The starting design was an 87-residue helical minibinder that lay across the β-strands of its target, the N-terminal part of a MaoC-like dehydratase domain-containing protein from Cytobacillus. All structures and binding outcomes described here were computational predictions, and none was measured.

Target sequence: MQTPFSYHRVKKEKSDMDTIRFKIGDSAAIARKFTEEEILSCQQLTNDYSPVYQLHNKKWDEPFHKAIVPALLIEGLIHQVVSEKLPGCPCVLLQKELLFYDPVYRDEIITAKLDLLDCHNERHWLTMKVSCINEDNHEVIRGQLVVQLLGPRG

Starting binder sequence: MAEEFTEEEVHEARRILNRAVVFFDPSSERSRREFERIVEEKARIFALDGSGRELFEQIARNAAPQNPELGERIREIYERAVEEARR

A model of the two together, with the target as the first chain:
Amino acid sequence: MQTPFSYHRVKKEKSDMDTIRFKIGDSAAIARKFTEEEILSCQQLTNDYSPVYQLHNKKWDEPFHKAIVPALLIEGLIHQVVSEKLPGCPCVLLQKELLFYDPVYRDEIITAKLDLLDCHNERHWLTMKVSCINEDNHEVIRGQLVVQLLGPRG
Amino acid sequence: MAEEFTEEEVHEARRILNRAVVFFDPSSERSRREFERIVEEKARIFALDGSGRELFEQIARNAAPQNPELGERIREIYERAVEEARR
Repeated sequence: MQTPFSYHRVKKEKSDMDTIRFKIGDSAAIARKFTEEEILSCQQLTNDYSPVYQLHNKKWDEPFHKAIVPALLIEGLIHQVVSEKLPGCPCVLLQKELLFYDPVYRDEIITAKLDLLDCHNERHWLTMKVSCINEDNHEVIRGQLVVQLLGPRG
Repeated sequence: MAEEFTEEEVHEARRILNRAVVFFDPSSERSRREFERIVEEKARIFALDGSGRELFEQIARNAAPQNPELGERIREIYERAVEEARR
């Protein structure tokens, strides 16, 4: 079994520091919405013009009552939580596994929440649960991510 | 009674168990059967090891916020494995 790639810049003699800074059960969340203009910008940046992001085609969009937000933008919100709040310090993504249960719609408030599940003190990995919840408290995205902490001891 | 598992072996088991909790689908019988198979296997492996109680308590606490019944089920599976291992 292969482990995720590990950056050699992390000092090895800090195994107890990560446990001191981060506690299992720690959580953080950010809520926001995505506008049609932001969706269009994402399409232009990625060159992904799928009609699912534009509510003009009526052949298959019975379950879609508004334009949906690209998964990439929702993942950006998840990574914003990582960078700003938990761990809220320099880190590198090693692994991300997500299930997308339902779409997120334009102008719908979506909350991305991370919960700390585990710390690997020797490798400086944090394992976090991901949950994205819409305005109806319905979980539309679920997953797990692993990050490696970088930089000096805290 | 076997010797204790290394920290790395305990960490790998914790990773596997946490992932099973994260992706558990309460609306799927297949998901529940797979979840219980994984938890039962690890519970038997760690039943007599000194790290087992803390490991399974941590997993149960990680599960409880989203599904309190799942947290209690994890504890039940572990305690049964301990009882079976002591026979």

Helix 1 supplied most of the interface. At one end, binder Glu8 and Arg14 formed salt bridges with target Arg123 and Asp118, respectively, while binder His11 touched target Asp118 and His120. Further along, binder Asn18 met target Leu117, binder Arg19 paired with target Glu97, and binder Val22 and Phe23 covered the surface around target Gly143. From helix 3, Gln58 and Asn62 hydrogen-bonded to the backbone of target Leu117.

Each new design carried substitutions in the best binder so far, termed the template, and was compared with it.

## Design 1: positions 7 and 22

Changing Glu7 to Asp and Val22 to Arg gave a far poorer predicted binder, which could not be placed reliably on the target. Val22 had rested against target Lys129, Arg142 and Gly143, so arginine probably brought bulk and positive charge into an already basic patch. The change at position 7, near target Glu122, may also have contributed.

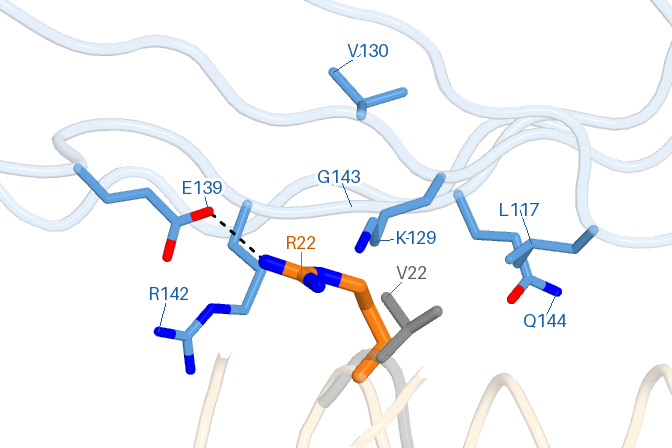
Val22 to Arg near target Lys129, Arg142 and Gly143, with the old side chain in gray, the new one in orange and target residues in blue. In every panel, a dashed line is a polar contact in that particular model; the text counts only contacts that most of the models share.

## Design 2: positions 12, 14, 23 and 24

The combination of Glu12 to Asn, Arg14 to Lys, Phe23 to Val and Phe24 to Met ranked far worse, and its binding mode was uncertain. Glu12 had lacked a consistent partner, but Arg14 had paired with target Asp118, Phe23 had covered target Glu97, Leu99 and Gly143, and Phe24 had made a backbone hydrogen bond to target Arg142. Losing the Phe23 ring was one plausible cause among several.

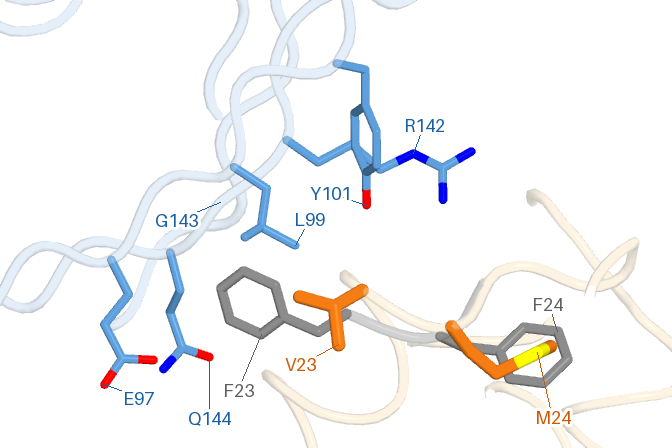
Phe23 to Val and Phe24 to Met beside target Glu97, Leu99, Arg142 and Gly143.

## Design 3: positions 18 and 19

With Asn18 to Phe and Arg19 to Leu, the binder underperformed in silico. Phe18 touched target Asp118 as well as Leu117, and Leu19 lay against target Glu97 and Gln144, but the salt bridge to Glu97 was gone. Binder Asn62 also lost its hold on target Leu117. The added nonpolar surface apparently did not repay these losses.

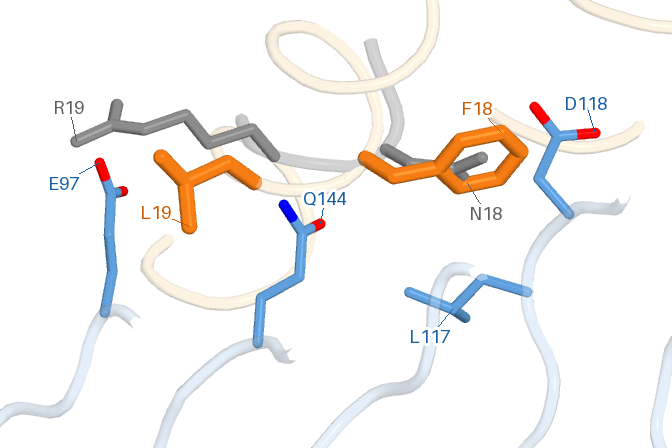
Asn18 to Phe and Arg19 to Leu with target Glu97, Leu117, Asp118 and Gln144.

## Design 4: positions 62 and 66

Together, Asn62 to Tyr and Gln66 to Trp were predicted to be strongly deleterious. No dependable complex emerged, leaving the new contacts unknown. Asn62 had bonded to the backbone of target Leu117 and Gln66 had grazed target Lys129, so two large rings may have prevented helix 3 from seating.

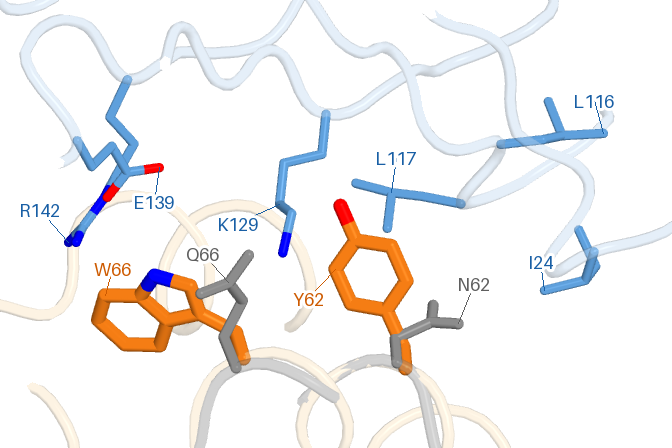
Asn62 to Tyr and Gln66 to Trp, laid onto the template's pose, near target Ile24, Leu117 and Lys129.

## Design 5: position 11

The single substitution His11 to Phe ranked better, and this design became the template. Histidine had hydrogen-bonded to target Asp118 and touched His120. Phenylalanine gave up that bond but lay against target Asp118, Cys119, His120 and Trp125, suggesting that broad contact by a nonpolar ring was worth more here. Binder Arg15 and Arg19 gained hydrogen bonds to target Gln95 and Gln144, respectively, although binder Gln58 lost its bond to target Leu117.

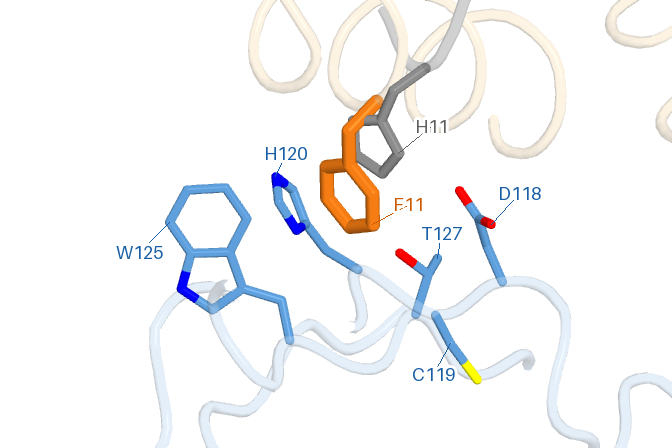
His11 to Phe among target Asp118, Cys119, His120 and Trp125.

## Design 6: positions 49 and 66

A design carrying Asp49 to Glu and Gln66 to Met was superior by the score, and both substitutions were carried forward. In the template, Gln66 had hydrogen-bonded to target Lys129. Methionine instead rested against that residue, plausibly suiting the long hydrocarbon portion of lysine. Loop position 49 had no persistent target contact in either form, which made Met66 the likelier, though unproven, source of the gain.

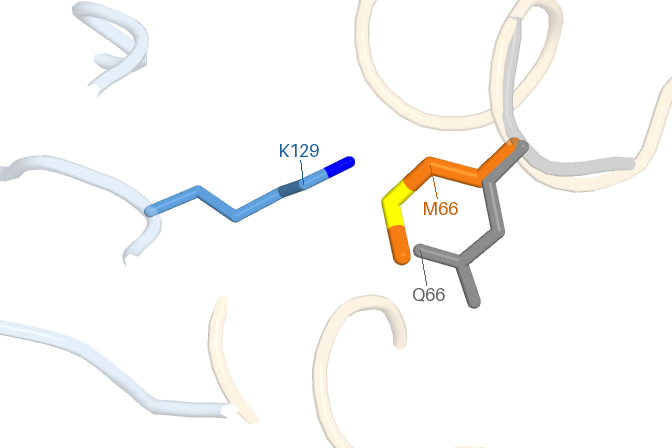
Gln66 to Met beside target Lys129, with the old binder laid onto the new pose.

## Design 7: positions 5 and 8

Pairing Phe5 to Pro with Glu8 to Asp produced a poorer predicted binder. The shorter Asp8 kept the salt bridge to target Arg123 and exchanged contact with target Trp125 for a hydrogen bond to His120. Binder position 5 did not steadily engage the target before or after, so the contacts offered no clear explanation.

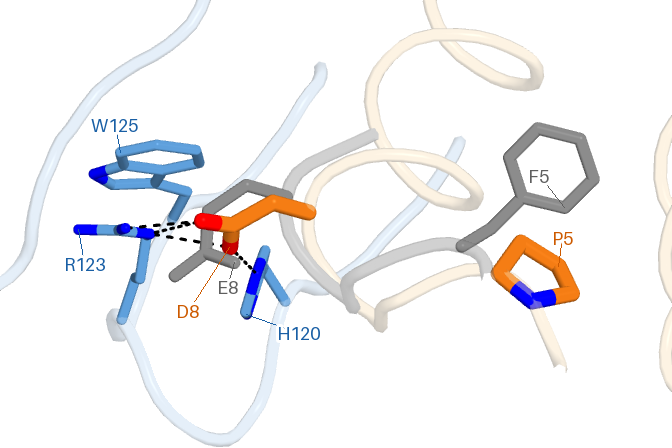
Glu8 to Asp and Phe5 to Pro, shown with target His120, Arg123 and Trp125.

## Design 8: positions 8, 10, 76 and 86

Combining Glu8 to Asp, Val10 to Lys, Glu76 to Arg and Arg86 to Ala gave a design that outperformed the template in silico and replaced it. Asp8 again engaged target His120 and Arg123, and binder Gln58 gained hydrogen bonds to target Asp118 and the Leu117 backbone. The other three substituted positions made no regular target contact. Because Asp8 appeared in both this design and the preceding one, the accompanying substitutions presumably mattered, and Pro5 may have caused the earlier decline.

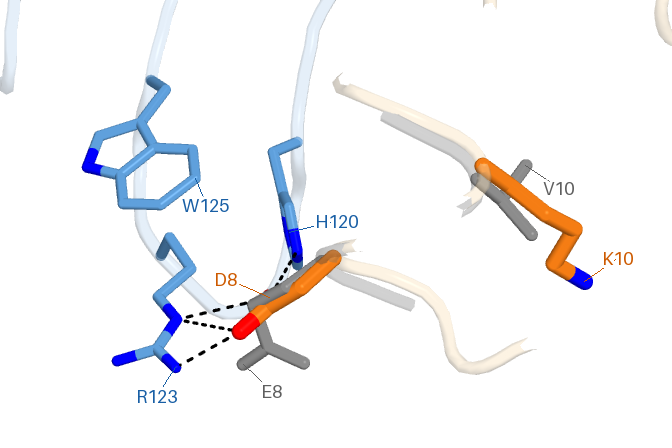
Glu8 to Asp and Val10 to Lys, shown with target His120, Arg123 and Trp125.

## Design 9: position 11

On its own, Phe11 to Ile ranked far worse. In the template, the ring had spanned target Asp118, Cys119, His120, Trp125 and Val146. Isoleucine retained only His120 and Trp125 while adding target Arg123, and binder Asp8 lost its hydrogen bond to His120. Hydrophobicity alone therefore seemed insufficient, as the short, branched side chain lacked the reach of a flat ring.

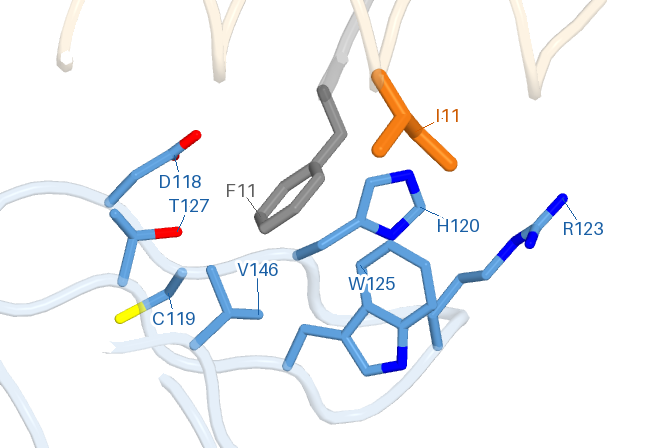
Phe11 to Ile among target Asp118, Cys119, His120, Arg123, Trp125 and Val146.

## Design 10: positions 19 and 62

Introducing Arg19 to Ser and Asn62 to Trp left the design far inferior by the score. Ser19 hydrogen-bonded to target Gln144 but could not replace the salt bridge with Glu97, and Trp62 found no lasting partner in place of target Leu117. The binder shifted, and its Phe11 lost target Asp118 and Cys119. A new salt bridge from binder Arg15 to Glu97 apparently failed to compensate.

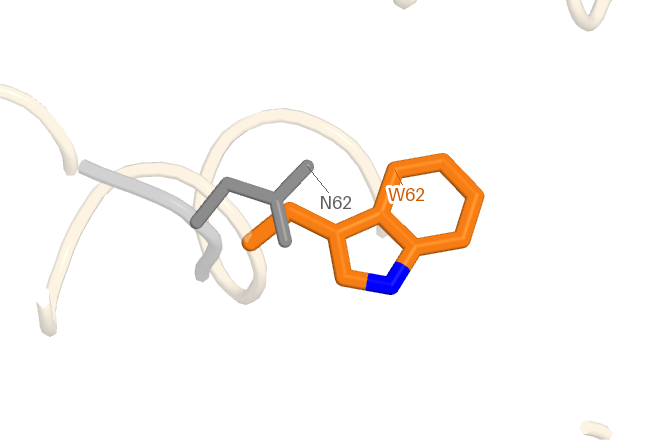
Asn62 to Trp, with the old binder laid onto the new pose and no target residue near enough to be drawn.

## Design 11: position 62

Asn62 to Trp alone was predicted to be highly deleterious. The indole touched target Ile24 and Leu117 but did not preserve the hydrogen bond to the Leu117 backbone. Binder Val22 and Gln58 lost hydrogen bonds to target Arg142 and Asp118, respectively, and binder Met66 parted from target Lys129. Bulk here thus seemed to unsettle the wider interface, which could also account for much of the decline in designs 4 and 10.

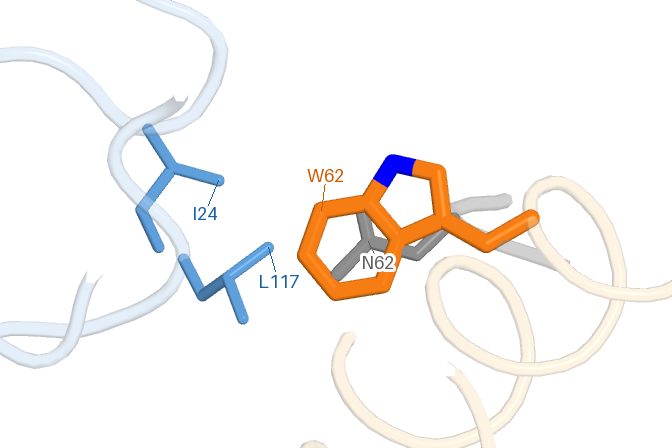
Asn62 to Trp beside target Ile24 and Leu117, with the old binder laid onto the new pose.

## Design 12: positions 18 and 19

Asn18 to Gly with Arg19 to Lys yielded a much poorer predicted binder. Lysine conserved the salt bridge to target Glu97, although the backbone hydrogen bond to target Gln144 disappeared. Glycine lost the contact with target Leu117, and binder Gln58 let go of target Ile24, Leu117 and Asp118. Glycine may also have destabilized helix 1, but the two effects were not separated.

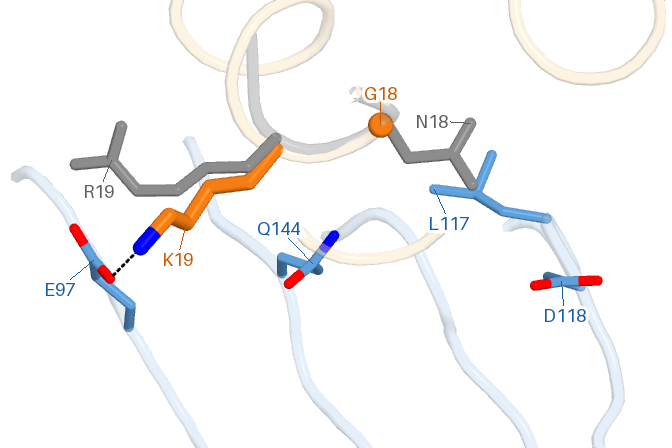
Arg19 to Lys and Asn18 to Gly with target Glu97, Leu117, Asp118 and Gln144.

## Design 13: positions 19 and 62

The design bearing Arg19 to Met and Asn62 to Ser ranked worse. Methionine maintained contact with target Glu97 and the backbone bond to Gln144 but had no charge for a salt bridge. Serine was probably too short to reach target Leu117, whose backbone lost its bonds to binder positions 62 and 58. Either deficit could have explained the result.

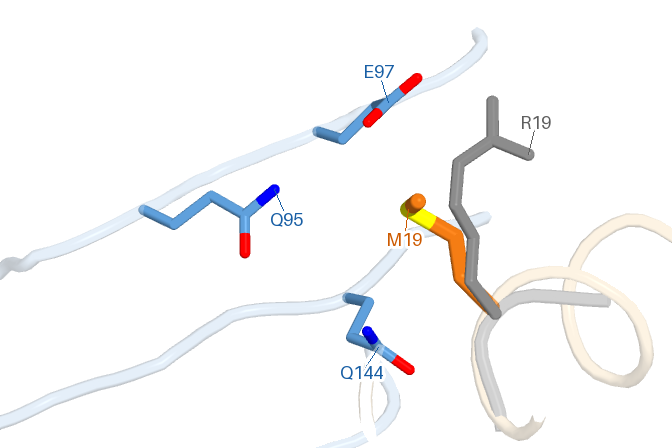
Arg19 to Met beside target Gln95, Glu97 and Gln144.

## Design 14: positions 7 and 11

With Glu7 to Arg and Phe11 to Ile, the binder underperformed by a wide margin in silico. Glu7 had only brushed target His120 and Glu122, whereas Arg7 placed a like charge near target Arg123. Ile11 reached just Arg123 and Trp125 on the target. Since isoleucine alone had already been very costly, any further penalty from repulsion remained uncertain.

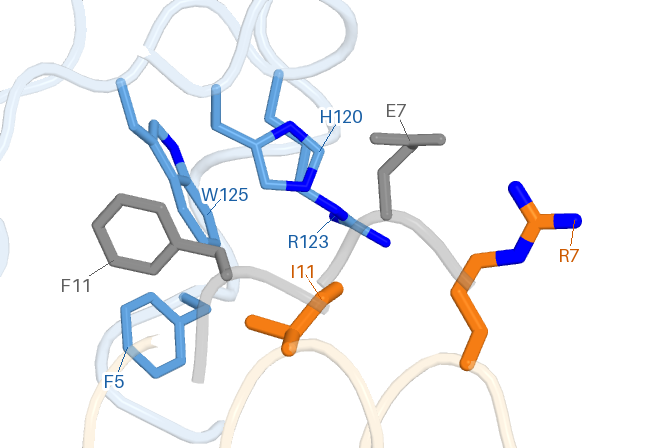
Phe11 to Ile and Glu7 to Arg near target His120, Arg123 and Trp125, with the old binder laid onto the new pose.

## Design 15: position 58

Gln58 to Glu was predicted to be deleterious. Glutamine had touched target Ile24 and hydrogen-bonded to Asp118 and the Leu117 backbone, and glutamate kept none of these contacts. Although similar in size, it lacked the amide hydrogen-bond donor and set a negative charge beside target Asp118, which together probably explained the decline.

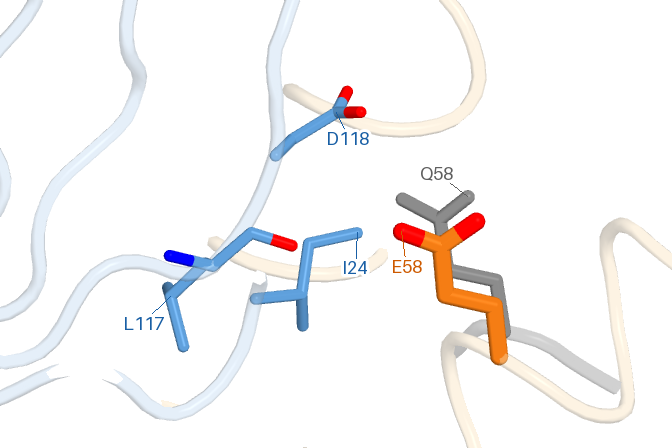
Gln58 to Glu beside target Ile24, Leu117 and Asp118.

## Design 16: positions 8, 11, 19 and 49

The set of Asp8 to Glu, Phe11 to Glu, Arg19 to His and Glu49 to Asp ranked far worse. Glu11 took over the bonds to target His120 and Arg123 from position 8, which disengaged, and the broad footprint of the ring was lost. His19 offered target Glu97 a hydrogen bond in place of a salt bridge, while position 49 still had no regular partner. Removal of the ring was a likely contributor.

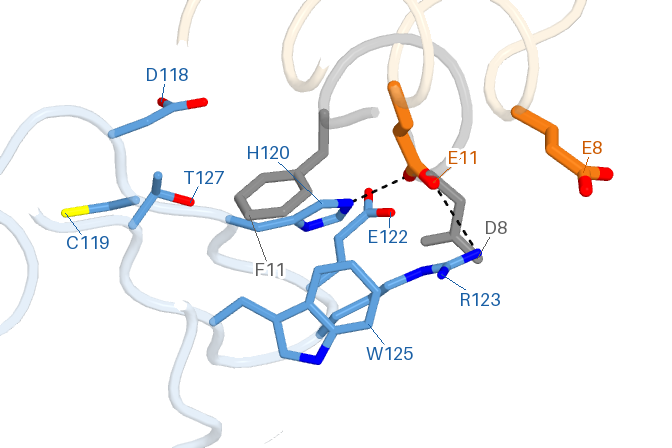
Phe11 to Glu and Asp8 to Glu near target His120, Glu122, Arg123 and Trp125.

## Design 17: positions 11 and 35

Phe11 to Glu combined with Phe35 to Leu was greatly inferior by the score. Glu11 again bonded to target His120 and Arg123 while abandoning Asp118, Cys119, Trp125 and Val146, suggesting that a new salt bridge could not replace the aromatic contact. Position 35, in helix 2, made no consistent target contact, although an effect on the binder's fold could not be excluded.

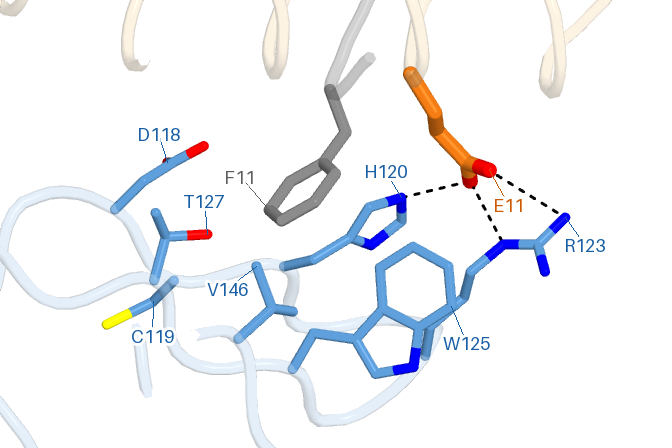
Phe11 to Glu among target Asp118, Cys119, His120, Arg123, Trp125 and Val146.

## The resulting binder and the target's preferences

Design 8 was the best overall and ranked far better than the starting design, with a confidently predicted interface. It carried Glu8 to Asp, Val10 to Lys, His11 to Phe, Asp49 to Glu, Gln66 to Met, Glu76 to Arg and Arg86 to Ala.

Final binder sequence: MAEEFTEDEKFEARRILNRAVVFFDPSSERSRREFERIVEEKARIFALEGSGRELFEQIARNAAPMNPELGERIRRIYERAVEEAAR

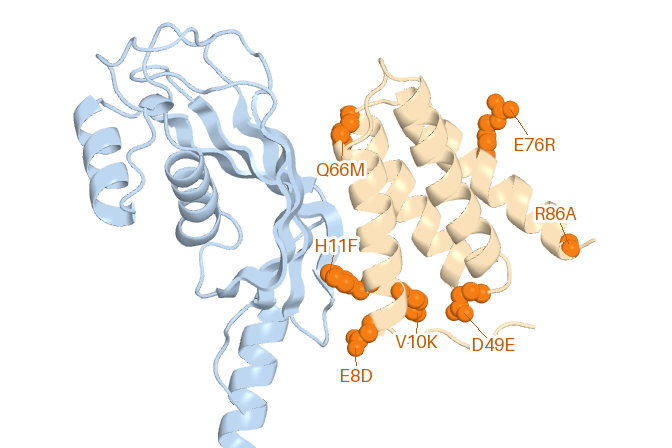
The final complex, with the target in pale blue, the binder in pale orange and side chains differing from the start as orange spheres.

The predictions favored an interface carried by helix 1 and supported by helix 3. Single substitutions gave the clearest preferences: a nonpolar aromatic ring at binder position 11 for the patch around target His120 and Trp125, a neutral amide at 58 beside target Asp118, and a compact side chain at 62 able to hydrogen-bond to the backbone of target Leu117.

Combined substitutions supported the rest more tentatively. Along helix 1, these were an acid at 8 for target Arg123, arginines at 14 and 19 for target Asp118 and Glu97, asparagine at 18 against target Leu117, and valine at 22 with phenylalanine at 23 over target Gly143. Methionine at 66 appeared to suit target Lys129. Binder Arg15, which was never varied, and the Phe24 backbone added hydrogen bonds to target Gln95 and Arg142, respectively.

The predictions disfavored isoleucine or glutamate at 11, negative charge at 58 and bulky rings at 62. Less certainly, they also argued against serine at 62, glycine at 18, arginine at 22, a smaller side chain at 23 and replacing the arginine at 19.